# Side-chain substitutions in an antibody Fv designed against a MutS-like domain protein

The target is a DNA mismatch repair protein MutS-like N-terminal domain-containing protein.

Target sequence (residues cited without a prefix): MKIDEKLDLLNQYQGILLFREGLFLRAYNQSAYILNEILGQQLKLKFYQAAGARNQWIVKCGFPANKINERLPGAALTSFGYRIAGDFDLTDYGQWFGRRCLEENEMNEMAKADSESLLTTSRRRRSSRCI

Starting Fv (heavy chain H: and light chain L:, each numbered sequentially): VH: QVQLQQSGAELVRPGASVTLSCKASGYSKKISNIHWVKQTPVHGLEWIGTIQQILGTTAYNQKFKGKAILTAGKSSSTAYMELRSLTSEDSAVYYCTGQVYAVVYWGQGTLVTVSA VL: DVVMTQTPLSLPVSLGDQASISCRSSQSLVDEDVEIYFHWYLQKPGQSPNLLIYKTSNRASGVPDRFSGSGSGTDFTLKISRVEAEDLGVYFCSQSLYPPHTFGGGTKLEIK

This is the structural model for those sequences.
Amino acid sequence: MKIDEKLDLLNQYQGILLFREGLFLRAYNQSAYILNEILGQQLKLKFYQAAGARNQWIVKCGFPANKINERLPGAALTSFGYRIAGDFDLTDYGQWFGRRCLEENEMNEMAKADSESLLTTSRRRRSSRCI
Amino acid sequence: QVQLQQSGAELVRPGASVTLSCKASGYSKKISNIHWVKQTPVHGLEWIGTIQQILGTTAYNQKFKGKAILTAGKSSSTAYMELRSLTSEDSAVYYCTGQVYAVVYWGQGTLVTVSA
Amino acid sequence: DVVMTQTPLSLPVSLGDQASISCRSSQSLVDEDVEIYFHWYLQKPGQSPNLLIYKTSNRASGVPDRFSGSGSGTDFTLKISRVEAEDLGVYFCSQSLYPPHTFGGGTKLEIK
Repeated sequence: MKIDEKLDLLNQYQGILLFREGLFLRAYNQSAYILNEILGQQLKLKFYQAAGARNQWIVKCGFPANKINERLPGAALTSFGYRIAGDFDLTDYGQWFGRRCLEENEMNEMAKADSESLLTTSRRRRSSRCI
Repeated sequence: QVQLQQSGAELVRPGASVTLSCKASGYSKKISNIHWVKQTPVHGLEWIGTIQQILGTTAYNQKFKGKAILTAGKSSSTAYMELRSLTSEDSAVYYCTGQVYAVVYWGQGTLVTVSA
Repeated sequence: DVVMTQTPLSLPVSLGDQASISCRSSQSLVDEDVEIYFHWYLQKPGQSPNLLIYKTSNRASGVPDRFSGSGSGTDFTLKISRVEAEDLGVYFCSQSLYPPHTFGGGTKLEIK
């Protein structure tokens, strides 16, 4: 399933979608927000621009699929992974996304600057800022 | 400080039920997943099950299905375990345990004694 | 269920001795990508269990460096380079990869 198809499902669903990707279950965008900020799952976040979704910024997190019953008991099986229905409060999602994306981008810029100071000169293009 | 505070010791008769509680206190108001563990001298530590306190959903060790029922309080600061149809085999210390960020916490334990 | 077998059941030591505790799982605990979901707990007299080592070799916060964990697959070892009085108690290994989570039977570290 391509990233734009996953995002389309997410935009139509009220709750959490988990997509099986190899040995992991992945959550995107509002599902990643719900897992971490509402359900306290403390999963590592990765922000990136998705070429397959018109270069929009997206967030993902995940965990090993065999942890589903421990982390999220009662999740319903689907053809693509799992889902958890619910009317979760997304009031702060937009602000959370913007803040966390900038924090992760700033950390990445610092790490790349340190790496470049230790290595020979190399250039790479920077993505546009988070929105 | 985050602490898991469990209810006091229970002396109960065979065939009765008992409900144990586990309350998170300190800076964190919610530990999202609470696990329950049984300890006896003979069998050591046995995982009973887990509850996701926000969702109210549970997963059980098959050995404890029908024996233990895990629930969460309305505030989601307290987790409960009901032990049903008690026998002498249920006499044990019961712990709750949970994780706040990278730190794992255990409650102090609740002694349940089943005696005729 | 994954059976966790600890040896020895009792380990008498003198203070300052090295100590070694073994744990064997009935199935491999290797996560395909990175992590081995194998842990050590210490239960001191009159206390609840406390996490000592997580994911085979990582010391929990506040655990002194005289504790080291190692192993892979089915065989795991906890070593204490110099036993101190505060190290006495019962050590449990555990696995959290395959439900249900299971624990070893315990090893009592005690004074000779």

All structures and binding outcomes described here are predicted by computer, and none has been measured.

## The heavy-chain loops and CDR-L1

The first mutant, H:T58→A in CDR-H2, is predicted to improve binding greatly. The threonine only grazes the target's loop residue P73, and so does the alanine. Elsewhere, H:S32 loses its hydrogen bond to the backbone of G40. These contacts do not explain the gain. The substitution is carried forward.

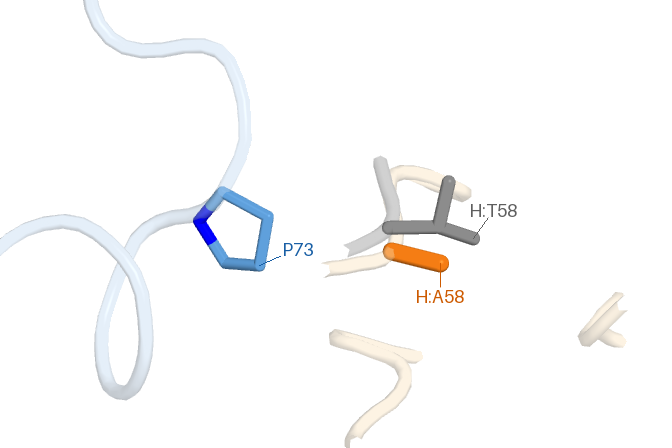
H:T58→A beside target P73, with the old side chain in gray, the new one in orange and the target in blue. These views use one predicted model apiece and draw its polar contacts as dashes; the discussion ignores those that don't recur across predictions.

Combining H:S32→V with H:L55→F is computed to be highly unfavorable. In the best design so far, H:S32 in CDR-H1 hydrogen-bonds to the backbone of L39, while H:L55 in CDR-H2 rests against a hydrophobic patch formed by L39, I84 and F88. The mutant cannot be placed reliably on the target and is discarded. Valine lacks the serine hydroxyl and phenylalanine is bulkier than leucine, so either substitution could be responsible.

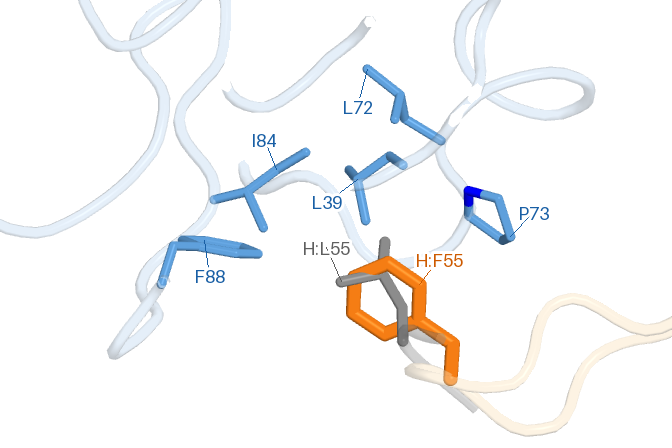
H:L55→F among target residues L39, L72, P73, I84 and F88.

In CDR-L1, L:D33→M is predicted to diminish binding sharply. The aspartate lies against F24, on a target strand, whereas the methionine mutant has no dependable binding mode. The loop may need a short or negatively charged side chain here, although the contact with F24 does not show why. Aspartate stays.

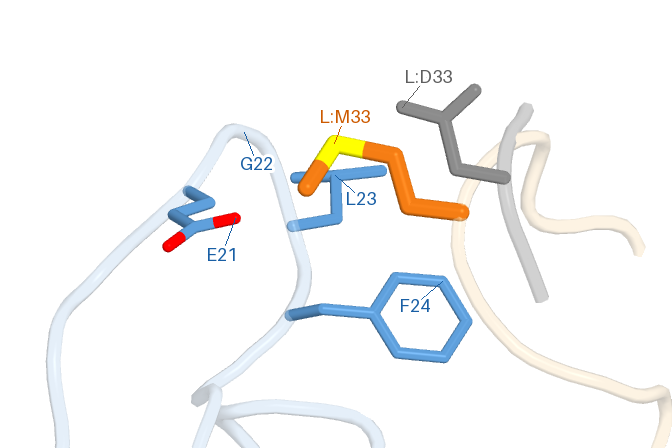
L:D33→M near target E21, G22, L23 and F24, with the mutant superimposed on the earlier design's pose.

The CDR-H3 mutant H:Y101→R is expected to be a much weaker binder. The tyrosine leans on Q42 in a target loop and hydrogen-bonds to it through its own backbone. Arginine could in principle keep that bond, yet no convincing complex emerges. This suggests that the side chain matters, with a flexible cation standing in poorly for an aromatic ring. Tyrosine is retained.

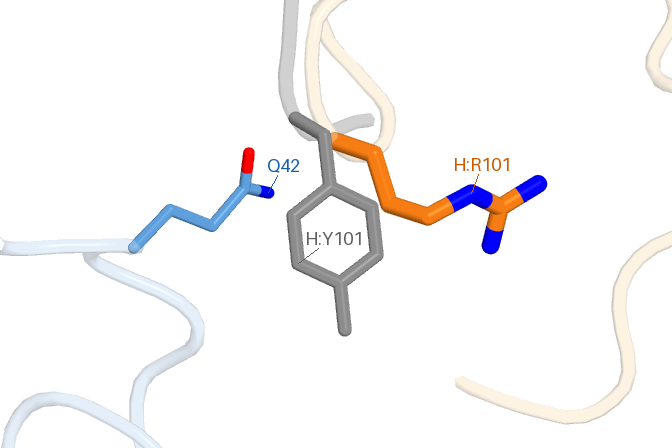
H:Y101→R beside target Q42, with the mutant overlaid on the earlier design's pose.

H:Q52→F, in CDR-H2, is predicted to be strongly deleterious. The glutamine links two stretches of the target, hydrogen-bonding to the backbone of L39 while lying against P73. With phenylalanine, the position of the Fv becomes uncertain. A phenyl ring cannot supply that hydrogen bond and may fit the space poorly, and the substitution is dropped.

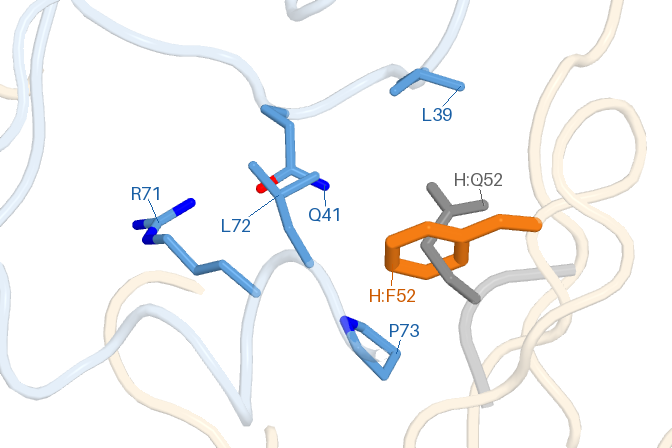
H:Q52→F with target residues L39, Q41, R71, L72 and P73.

Lengthening a CDR-H1 side chain with H:N33→Q is predicted to impair binding. The asparagine hydrogen-bonds to Q41 and to the backbones of the helical residues E70 and R71, whereas glutamine keeps only the bond to E70. H:Q52 also loses its packing against P73, although H:S32 regains its bond to the G40 backbone. Since the amide group is unchanged, the extra methylene probably carries it out of register with its partners. Asparagine remains.

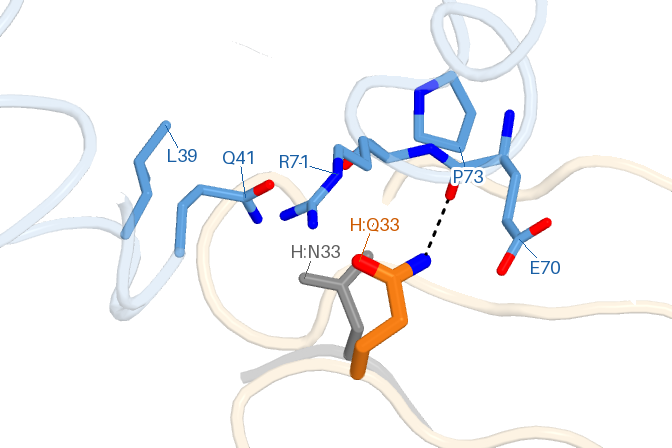
H:N33→Q amid target L39, Q41, E70, R71 and P73.

The mutant L:D33→F is computed to be very unfavorable. Where the aspartate meets only F24, phenylalanine contacts F24, G62, F63 and P64, and its backbone hydrogen-bonds to that of K44. However, the Fv now sits differently on the target, so these contacts are not simple additions to the existing interface. As with methionine, replacing the small acidic residue with a large nonpolar one may unsettle the original arrangement. The mutant is set aside.

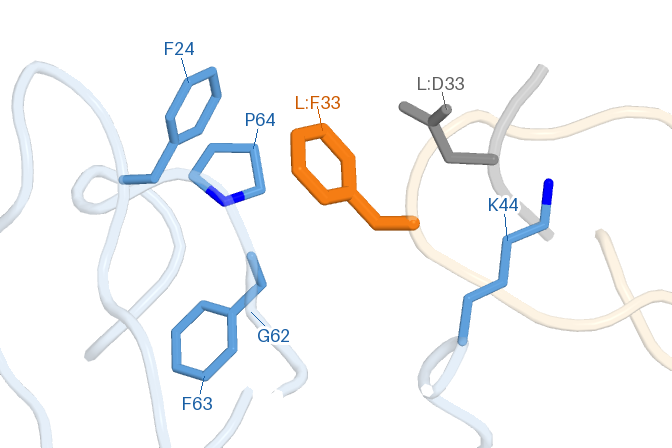
L:D33→F with target F24, K44, G62, F63 and P64, the earlier binder being superimposed on the new pose.

H:L55→Y is predicted to impair binding severely. The leucine sits against L39, I84 and F88, but the tyrosine mutant finds no well-defined position. This patch may suit a compact aliphatic group better than an aromatic ring, a reading that also fits the earlier double mutant containing H:L55→F. Leucine is kept.

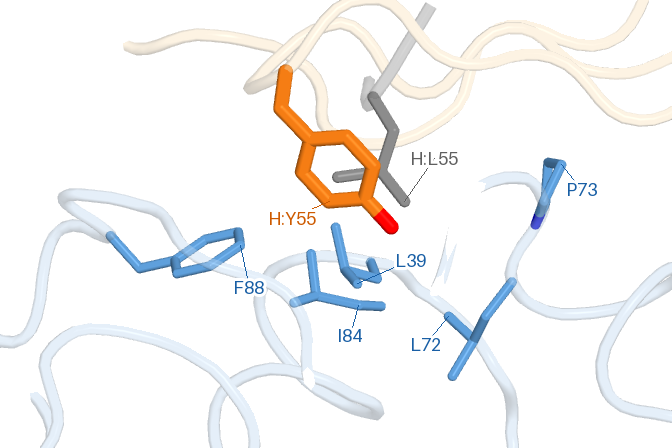
H:L55→Y among target residues L39, L72, P73, I84 and F88.

With H:N33→S, the Fv is expected to be a weaker binder. Serine gives up the hydrogen bonds to Q41 and to the E70 and R71 backbones, leaving only a marginal contact with Q41. Its neighbor H:S32 gains packing against G40 and a bond to its backbone, apparently without making up the loss. With serine seemingly too short and glutamine too long, asparagine stays in the best design so far.

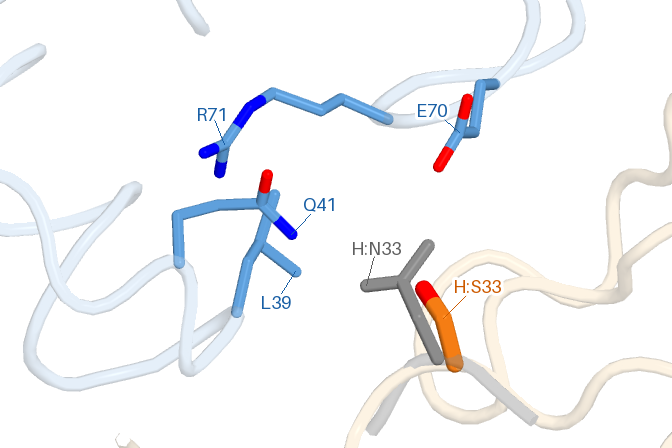
H:N33→S beside target L39, Q41, E70 and R71.

## CDR-L3 and the helix around K67

In CDR-L3, L:P99→L is predicted to boost binding substantially. The proline merely brushes N66, while leucine reaches N69 and E70 and packs against them. Even polar residues offer methylene groups to a nonpolar neighbor, so fuller coverage of this helix plausibly explains the gain. Removing the proline's backbone constraint may also contribute. The substitution joins H:T58→A in the best design so far.

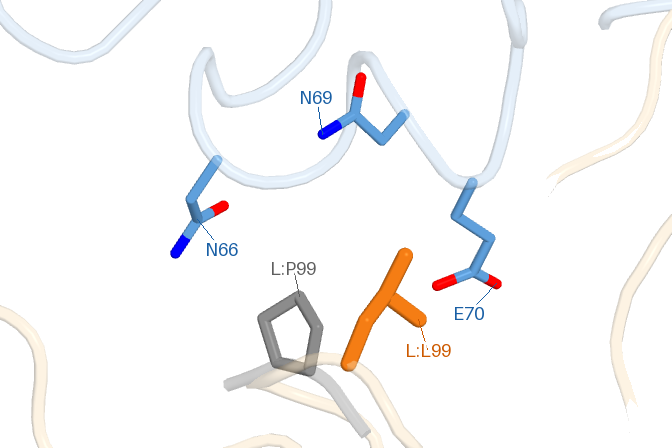
L:P99→L alongside target N66, N69 and E70.

Nearby, L:S96→N is predicted to be neutral. Both serine and asparagine hydrogen-bond to K67 through the binder's backbone, and the amide adds no new contact. A main-chain bond can survive a change of side chain, which probably accounts for the tolerance. The substitution is not adopted.

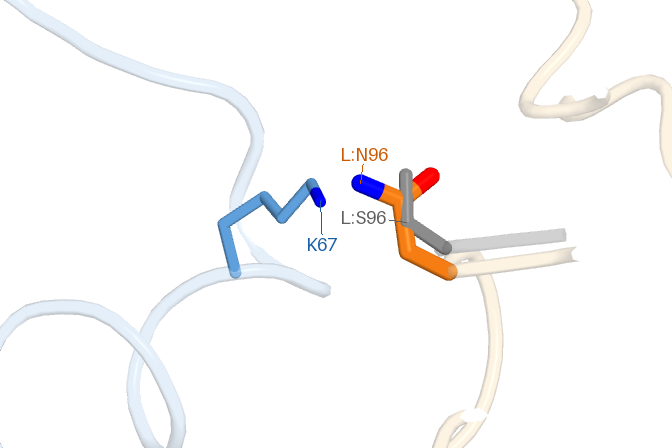
L:S96→N next to target K67.

## The loops facing L39 and K67

The pair H:Q52→E and H:L55→F is predicted to be highly deleterious. In the best design so far, H:Q52 bonds to the L39 backbone and lies against L39 and P73, while H:L55 covers L39, I84 and F88. The mutant yields no trustworthy complex and is rejected. Glutamate preserves the shape of glutamine but trades its hydrogen-bond donor for a negative charge, and phenylalanine may crowd the hydrophobic patch. Their effects cannot be separated here.

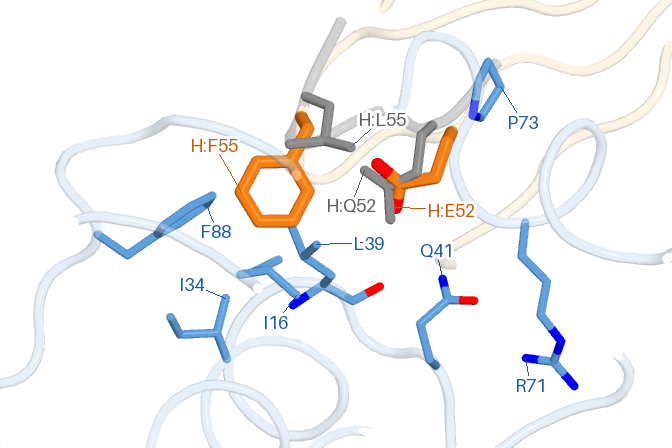
H:Q52→E and H:L55→F with target I16, I34, L39, Q41, R71, P73 and F88, the mutant being overlaid on the earlier design's pose.

Together, H:I54→N and L:L97→I are predicted to diminish binding greatly. Beforehand, H:I54 nestles against the helical residues I38 and L39, and L:L97 makes only a glancing contact with N66. Afterward, the binding mode is unresolved. Placing a polar amide against hydrophobic side chains is a plausible cause, but the β-branched isoleucine could also disturb CDR-L3. Neither substitution is kept.

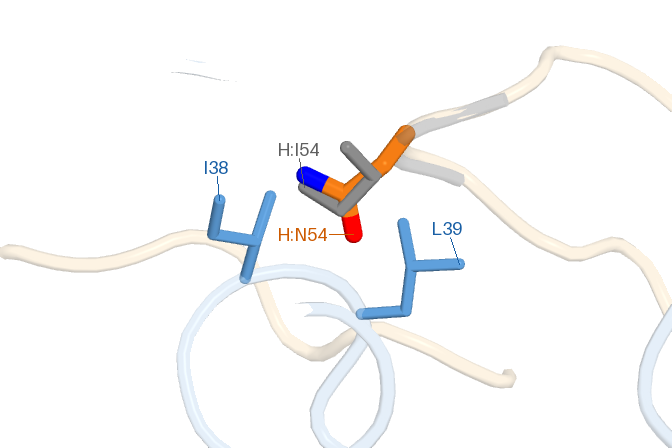
H:I54→N beside target I38 and L39.

Pairing H:S32→G with L:S96→D is computed to be favorable. The hydrogen bond from H:S32 to the L39 backbone gives way to a main-chain bond between H:G32 and G40, perhaps helped by the flexibility of glycine. L:D96 keeps the backbone bond to K67 and adds a salt bridge with it. Because the similarly sized asparagine makes no appreciable difference at this position, charge is an attractive explanation, but neither substitution is examined alone. Both are carried forward.

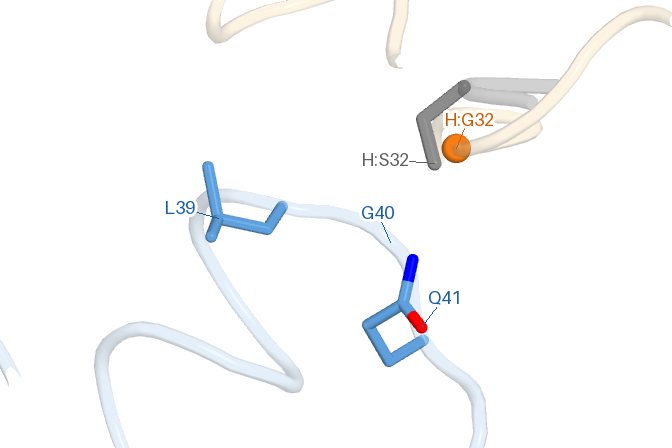
H:S32→G with target residues L39, G40 and Q41.

## The interface as a whole

The best design overall carries H:S32→G, H:T58→A, L:S96→D and L:P99→L. Its interface is modelled with confidence, and it is expected to be a much stronger binder than the starting Fv.

Final sequence: VH: QVQLQQSGAELVRPGASVTLSCKASGYSKKIGNIHWVKQTPVHGLEWIGTIQQILGTAAYNQKFKGKAILTAGKSSSTAYMELRSLTSEDSAVYYCTGQVYAVVYWGQGTLVTVSA VL: DVVMTQTPLSLPVSLGDQASISCRSSQSLVDEDVEIYFHWYLQKPGQSPNLLIYKTSNRASGVPDRFSGSGSGTDFTLKISRVEAEDLGVYFCSQDLYLPHTFGGGTKLEIK

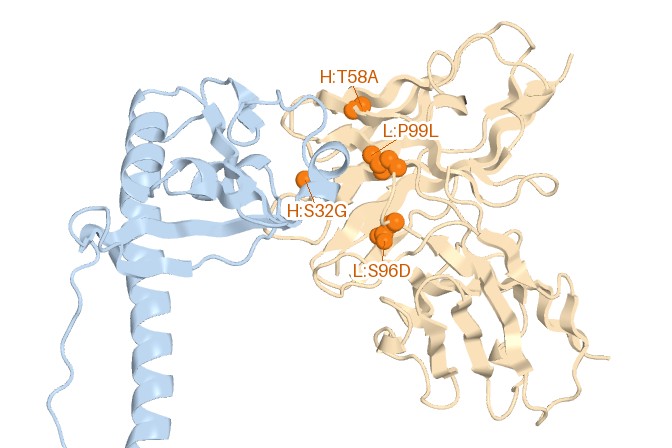
The whole final complex, with the target in pale blue, the binder in pale orange and the side chains that differ from the start as orange spheres.

On the heavy chain, the predictions favor aliphatic side chains against the target's hydrophobic surface, with H:I54 on I38 and L39, and H:L55 on L39, I84 and F88. Beside them, they favor neutral amides that reach the target's backbone: H:Q52 bonds to L39, and H:N33 to E70 and R71 as well as to Q41. H:G32 and H:Y101 engage the loop from G40 to Q42, while H:T57 holds P73. Alanine is preferred to threonine at H:58, for reasons the contacts leave open.

On the light chain, the predictions favor close engagement of the helix around K67, with leucine at L:99 against N69 and E70. An aspartate at L:96 opposite K67 is also favored, at least in company with H:G32.

The predictions argue against aromatic rings at H:52 and H:55, a longer or shorter side chain at H:33, arginine at H:101 and large nonpolar residues at L:33. Glutamate at H:52 and asparagine at H:54 are also suspect, though the evidence comes only from double mutants. Overall, the modelled target favors a binder that preserves the heavy chain's closely fitted amides and aliphatic groups while adding packing, and possibly complementary charge, through CDR-L3.